# Minibinder substitutions against L-dopachrome isomerase

The target was L-dopachrome isomerase from Pectinidae.

Target sequence: MTITKLAIVVRTNVPKSAIQKDFLGQLSSYLAKKYKTETQHVVLEIHGDIMMIRGGQTTPMLNMNIYHNCDMITQATKHDDAGTIAKFVNESVSIPVDRVLVLFFDTRKCT

Starting binder: MEALKRLAKNILWVQDLDNYDDSDLIWVQTKEDGYELYFKSDGKEYVFYLVFDPDLDQIIDFEAKEI

Predicted structure:
């Protein structure tokens, strides 16, 4: 049984100063729990103050790329998982759910 | 370039291909958006092929092969 590992890169136009220090730990723990692994198997970096635009708007937005080997993340589950994670982000940093983009990259199936 | 290298190492860590010495890593750009990383892990030699999109600041395709 392979240990689930997650490598996550978050990019947002939210100011770095508005991203609470505890958000790093909270997001790491949330994803570890969601995908049944431990925080020692999660690498997370958050980049604030990024110049970003989507749909012609520079209002708060966030992109999250999740590189993983997790069997729980499949074509059938991705959409719901992205929505659930987007809700967590909204509750944590007040970015509208429809401006949170979550992408999954299965490291075992890339070509 | 530092973001690309850091992300590539994290992906290798996810794949359990992270038992290498940083000083032995060899990075080669093979085309505008294409890179190769040569490394040794657990007595085996590998090439890690990468496609990086600089506009999105992300790796969009990758594959590690034993050589």
């Amino acid at each position: 049984m392979t240990i689930t590992k997650l490598a996550i890169v978050v990019r947002t136009n939210v100011p770095k100063s508005a991203i609470q220090k505890d958000f790093l730990g909270q997001l790491s723990s949330y994803l570890a729990k969601k995908y049944k692994t431990e925080t020692q198997h999660v690498v997370l970096e958050i980049h604030g103050d990024i110049m970003m635009i989507r749909g012609g708007q520079t209002t708060p937005m966030l992109n999250m790329n999740i590189y993983h080997n997790c069997d729980m993340i499949t074509q059938a589950t991705k959409h719901d998982d992205a929505g659930t994670i987007a809700k967590f982000v909204n509750e944590s940093v007040s970015i509208p759910v429809d401006r949170v983009l979550v992408l999954f990259f299965d490291t075992r199936k890339c070509t | 370039m530092e973001a690309l290298k850091r992300l590539a190492k994290n992906i290798l860590w996810v794949q359990d291909l992270d038992n290498y010495d940083d000083s032995d890593l060899i990075w080669v750009q093979t085309k505008e958006d294409g890179y190769e990383l040569y490394f040794k892990s657990d007595g085996k030699e590998y090439v890690f092929y990468l496609v990086f999109d600089p506009d999105l600041d992300q790796i969009i395709d990758f594959e590690a092969k034993e050589i």

All structures and binding effects were evaluated in silico, so they are predictions, not measurements.

## 1. E63R

The predicted outcome of E63R was no real change in binding. Binder E63, on the fourth strand, had no consistent contact with the target. Arginine reached target C110, but binder L7 lost its contact with target Y67. The starting design remained the template, the best design so far and the basis for the next candidate.

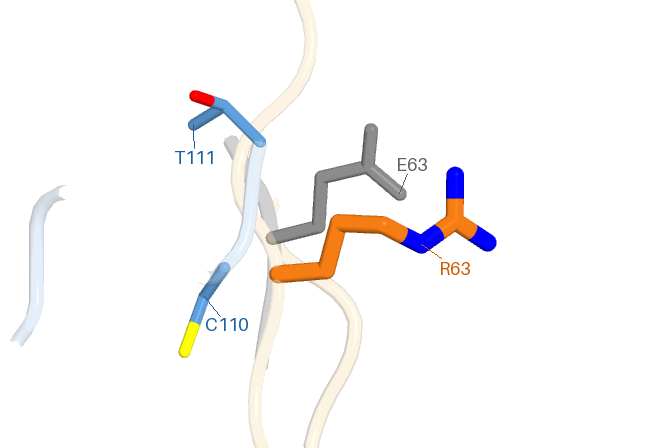
E63R beside target C110 and T111, with the old side chain gray, the new one orange and target residues blue. Throughout, dashed lines are the polar contacts of just the one model drawn; the text counts only contacts that most of the models share.

## 2. N10D

The model suggested that N10D left affinity where it was. N10, on the binder's first helix, only grazed target A7, V43 and E45. Aspartate put a negative charge near that glutamate, apparently at little net cost. The template was kept.

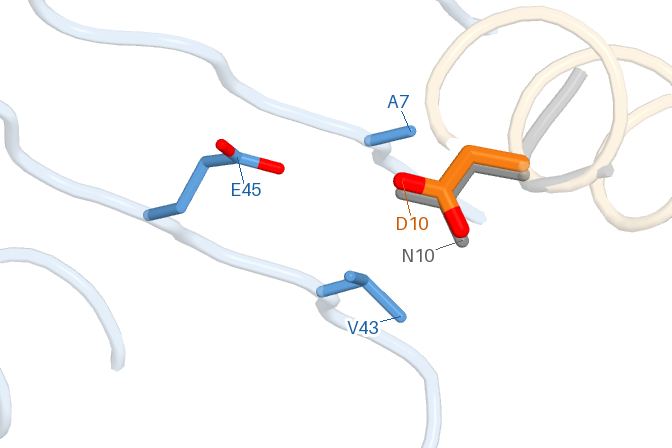
N10D with target A7, V43 and E45.

## 3. N10A/V14Y

Given N10A/V14Y, the binder was expected to bind far worse, and the pair was dropped. Binder V14, on the same helix, had nestled among target K5, A7, H68, N69 and T107 and hydrogen-bonded to N69 through the backbone. The candidate could not be placed reliably. Tyrosine may have been too bulky for that enclosed spot, though its effect was not separated from that of N10A.

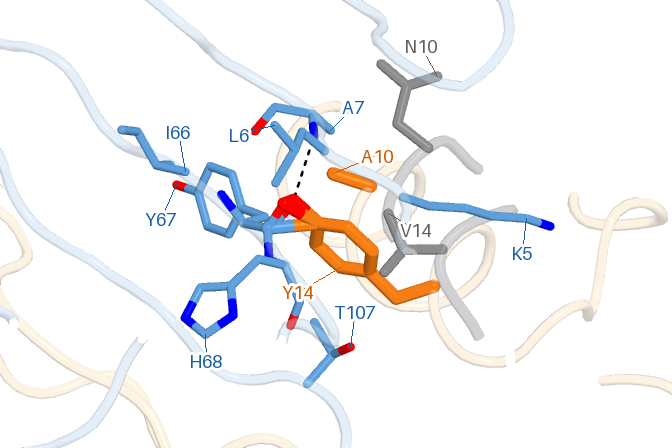
N10A/V14Y with target K5, A7, Y67, H68 and T107.

## 4. I11L

I11L probably left the binder holding the target about as tightly. Binder I11 had rested against target Y67 and T107, whereas leucine kept only Y67. Two other helix contacts also lapsed, from L7 to target Y67 and from Q15 to the target T107 backbone. The losses had little apparent effect, and the template stayed.

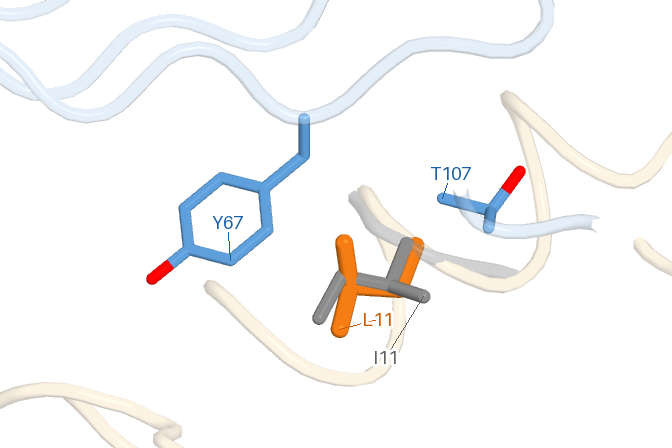
I11L with target Y67 and T107.

## 5. W13E/F62L

With W13E/F62L engineered in, the binder was predicted to be a far looser partner, and it was set aside. Binder W13 had covered target K5, H41, V42 and V43, while binder F62 lay against target Y67, T107 and C110. No dependable complex emerged. Replacing a broad ring with a short acid plausibly cost nonpolar burial, but either substitution could have contributed.

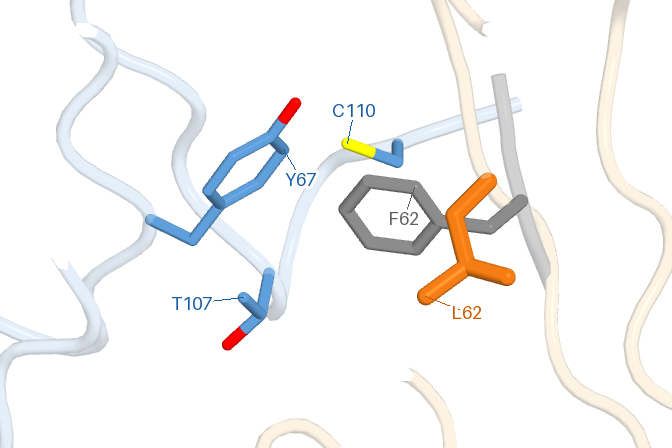
F62L, laid onto the template's pose, with target Y67, T107 and C110.

## 6. F62T

The computed outcome of F62T was essentially unchanged binding. Threonine gave up the ring's contacts with target Y67 and T107 and only brushed C110, while binder Q58 picked up target F105. An aromatic side chain therefore seemed dispensable at this strand position. F62 stayed in the template.

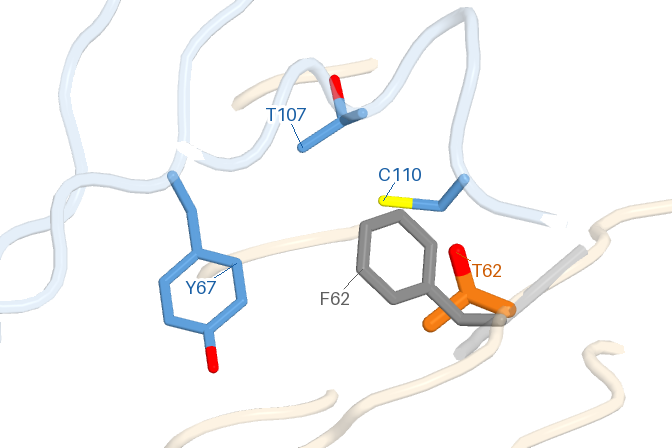
F62T with target Y67, T107 and C110.

## 7. I60L

According to the model, I60L left affinity much as before. Both isomers made only glancing contact with target F105 from the binder's fourth strand, so moving the side chain's branch point had little to alter. It was not adopted.

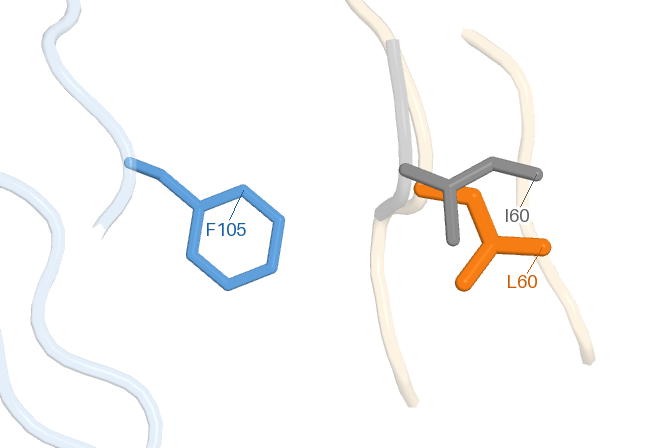
I60L with target F105.

## 8. N10L

A binder given N10L was expected to bind worse, and the template kept N10. The asparagine's light contacts with target A7, V43 and E45 did not explain the decline, and the candidate's pose was uncertain. Since the similarly sized aspartate had been tolerated, this position may prefer a compact polar residue.

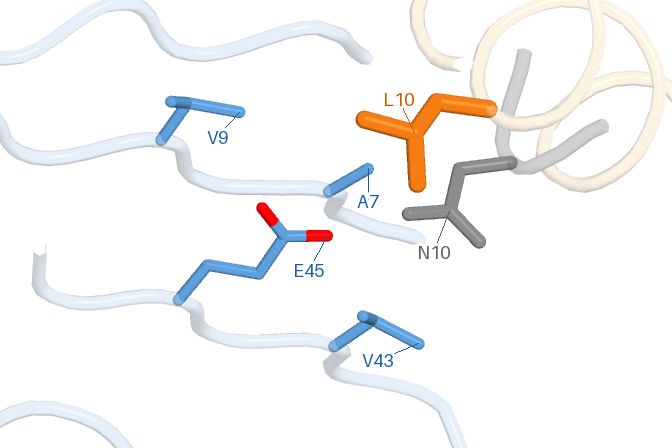
N10L with target A7, V9, V43 and E45.

## 9. F62I

F62I probably left binding just as tight. Isoleucine held on to target Y67 and C110 but not T107, which gained a hydrogen bond from binder Q15. As with threonine, a smaller uncharged side chain seemed adequate, and the template was unchanged.

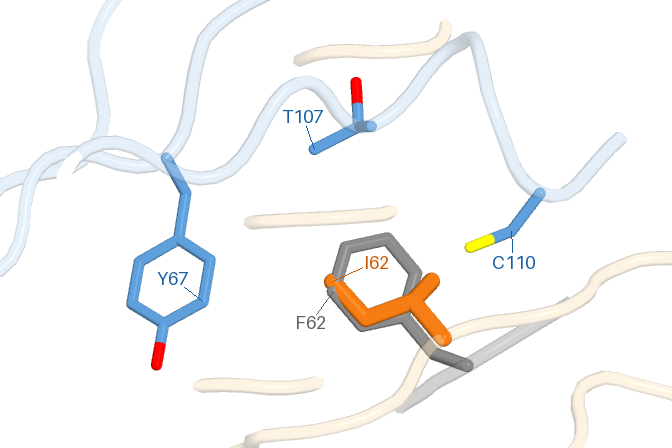
F62I with target Y67, T107 and C110.

## 10. L7P

L7P was predicted to make the binder a much looser partner and was discarded. Binder L7 had leaned on target Y67, and the proline candidate had no trustworthy placement. Earlier candidates had lost that contact without harm, so the likelier cause was distortion of the first helix, where proline cannot donate a backbone hydrogen bond.

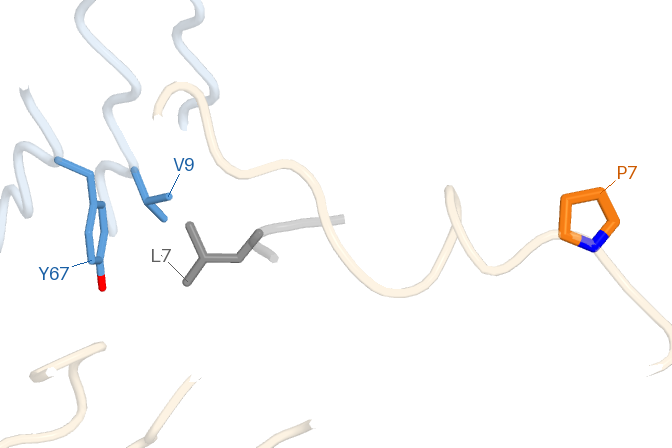
L7P, laid onto the template's pose, with target V9 and Y67.

## 11. L7R/L56T

The predicted outcome of L7R/L56T was a large gain in binding, and this candidate became the template. Where binder L7 had touched target Y67, arginine lay along target V9, formed a salt bridge with E45 and hydrogen-bonded to H47. Its long nonpolar stem and charged tip appeared well matched to this mixed stretch of strands.

In a binder loop, T56 settled against target R11, which leucine had hardly reached, and nearby Q58 gained contact with target V9. Neither substitution was tested alone, so the credit belonged to the pair.

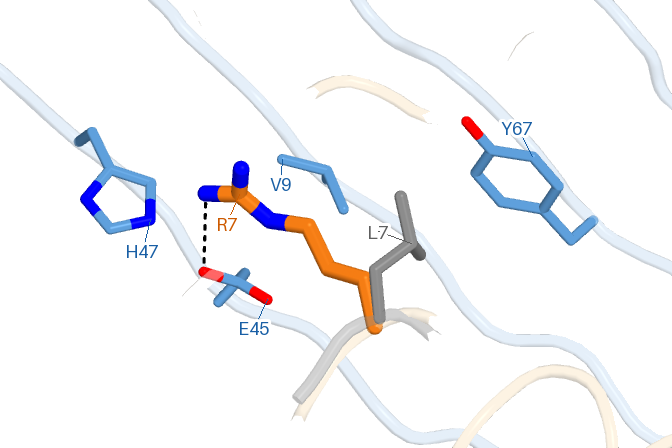
L7R with target V9, E45, H47 and Y67.

## 12. Q15M

The model suggested that Q15M raised affinity, and it was carried into the template. In the binder's helix, glutamine had touched target T107 and hydrogen-bonded to its backbone. Methionine kept the contact without the bond. A flexible nonpolar side chain may have suited this loop better because it costs less to remove from water.

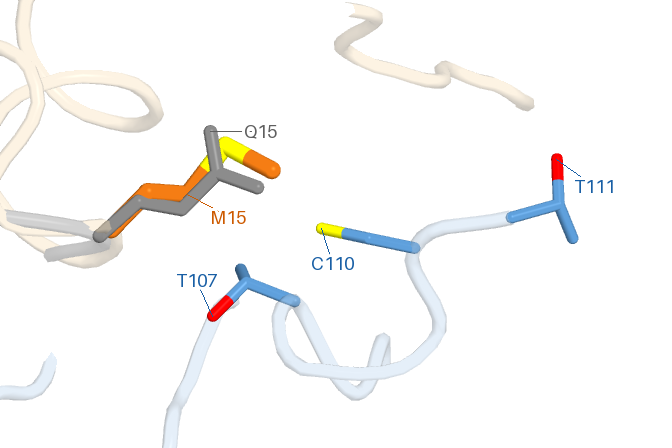
Q15M with target T107, C110 and T111.

## 13. Q58L

Given Q58L, the binder was expected to bind better, and the template took this substitution too. Glutamine and leucine at this loop position both contacted target V9 and R11. With the same neighbors, the gain plausibly came from chemistry, since leucine complements a valine and the hydrocarbon stem of an arginine better than an amide does.

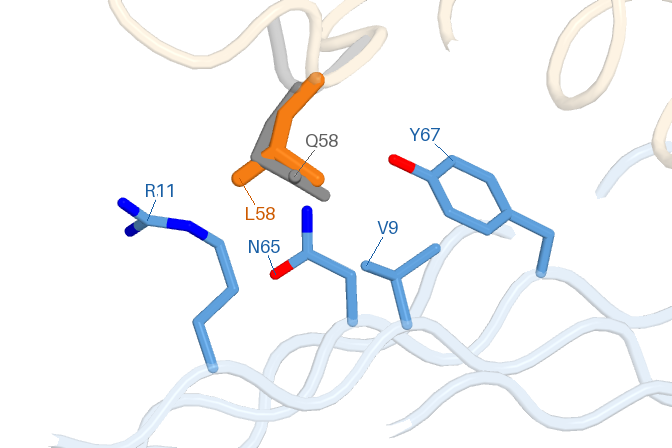
Q58L with target V9, R11, N65 and Y67.

## 14. W13F

W13F probably left the binder's grip about the same. Phenylalanine preserved the backbone hydrogen bond to target K5 and the contacts with K5, H41 and V43, though not V42. Neighboring binder residues N10 and V14 gained contacts with target V43 and L6, respectively. A smaller ring seemed sufficient, but the template retained W13.

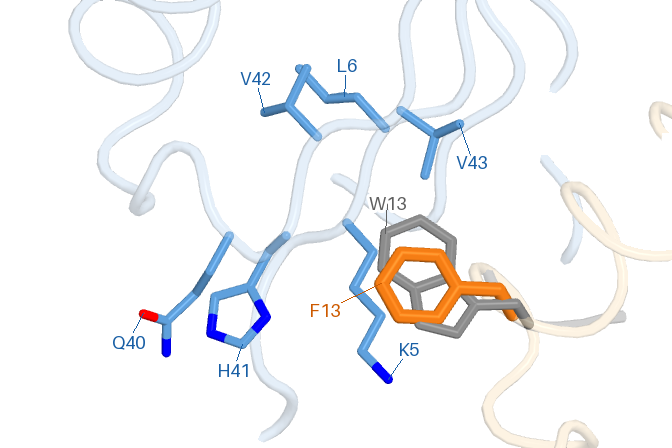
W13F with target K5, H41, V42 and V43.

## 15. T56I

With T56I, the binder was modelled as a far looser partner, so T56 stayed. Threonine's snug contact with target R11 gave way to a backbone hydrogen bond, and binder L58 lost R11 while gaining target N65. The larger, nonpolar side chain may have shifted how the loop met the arginine, although these modest changes did not fully explain so large a drop.

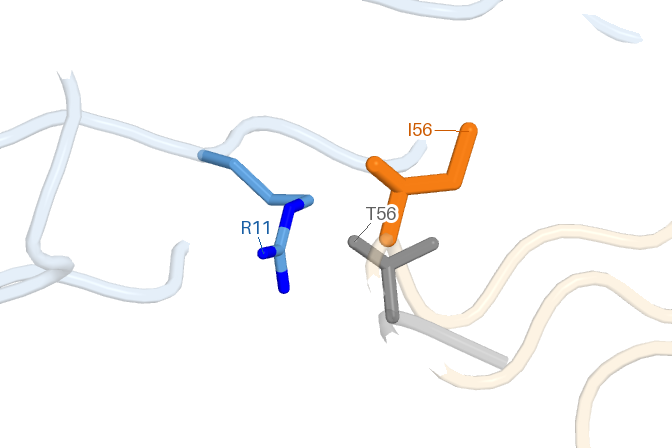
T56I with target R11.

## 16. V14T

The computed outcome of V14T was no appreciable change in binding. Threonine, close to valine in shape, kept the contacts with target K5 and T107 and the backbone hydrogen bond to N69. It traded close contact with H68 and N69 for a hydrogen bond to T107, apparently an even exchange. The template kept V14.

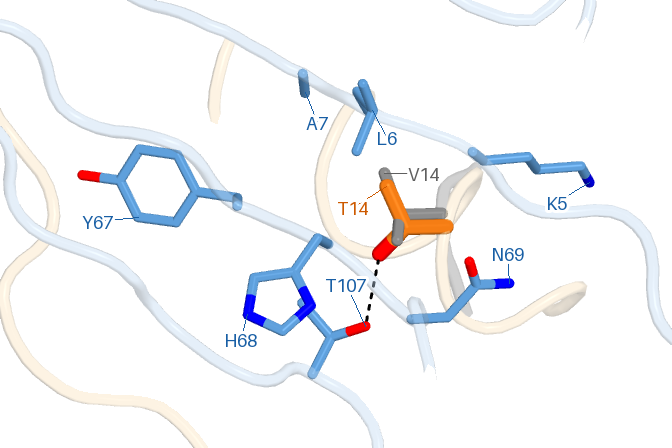
V14T with target K5, Y67, H68, N69 and T107.

## 17. F62R

The model suggested that F62R left affinity far lower, and it was rejected. In this template, binder F62 sat among target Y67, F105, T107 and C110. The arginine candidate yielded no reliable arrangement. Because threonine and isoleucine had been tolerated in the starting design, a long charged side chain on this largely nonpolar patch seemed a likelier cause than loss of the ring.

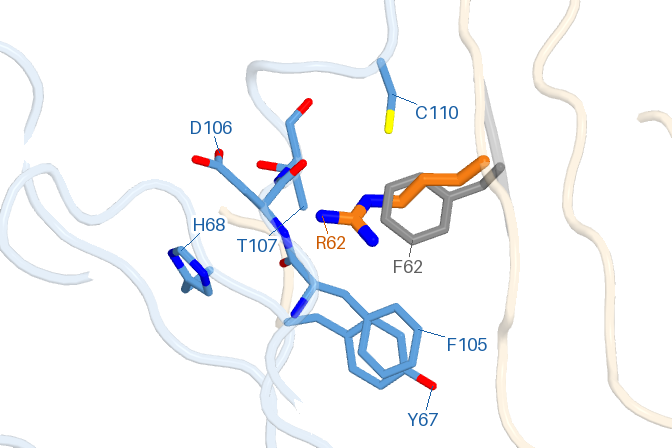
F62R, laid onto the template's pose, with target Y67, F105, T107 and C110.

## 18. W13L/L58W

Given W13L/L58W, the binder was expected to bind far worse, and the template stood. The pair removed the ring covering target K5, H41, V42 and V43 and introduced a bulky one where binder L58 had met target V9 and R11. The complex could not be modelled with confidence. Lost coverage, crowding or both could have been responsible.

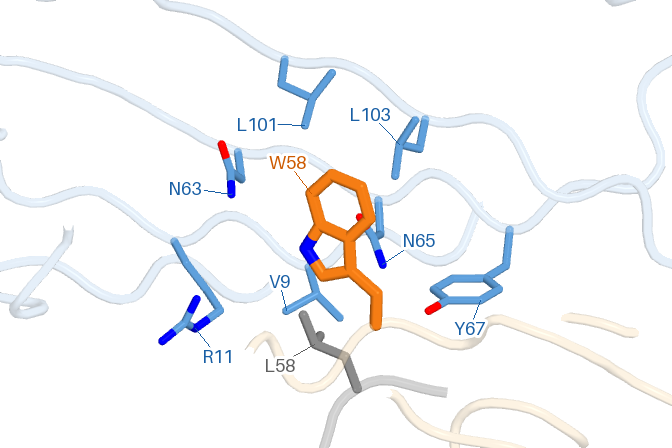
L58W, laid onto the template's pose, with target V9, R11, N65 and Y67.

## Best design and what the target favors

The best design carried L7R/Q15M/L56T/Q58L. It had a confidently modelled interface and far better predicted binding than the start.

Final binder: MEALKRRAKNILWVMDLDNYDDSDLIWVQTKEDGYELYFKSDGKEYVFYLVFDPDTDLIIDFEAKEI

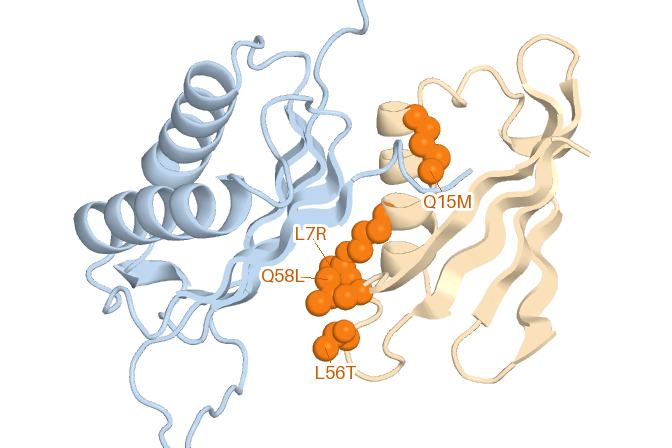
The final complex, with the target pale blue, the binder pale orange and side chains that differ from the start as orange spheres.

On the binder's first helix, the predictions favored positive charge toward target E45, supplied by R6 and R7, and methionine at position 15 against target T107. They supported an aromatic ring at position 13, over target K5, H41 and V43, and a small branched residue, valine or threonine, at 14. Position 11 accepted isoleucine or leucine against target Y67. Binder D16 paired with target K5, though it was never varied.

Further along the binder, the predictions favored threonine at 56 and leucine at 58, together engaging target R11 and V9, while I59 kept a backbone hydrogen bond to target Y67. Position 62 tolerated uncharged side chains of several sizes near target Y67 and C110.

The predictions argued against proline at binder position 7, leucine at 10, isoleucine at 56 and arginine at 62. Tyrosine at 14, tryptophan at 58 and nonaromatic residues at 13 also looked risky, but each was tested only alongside another substitution.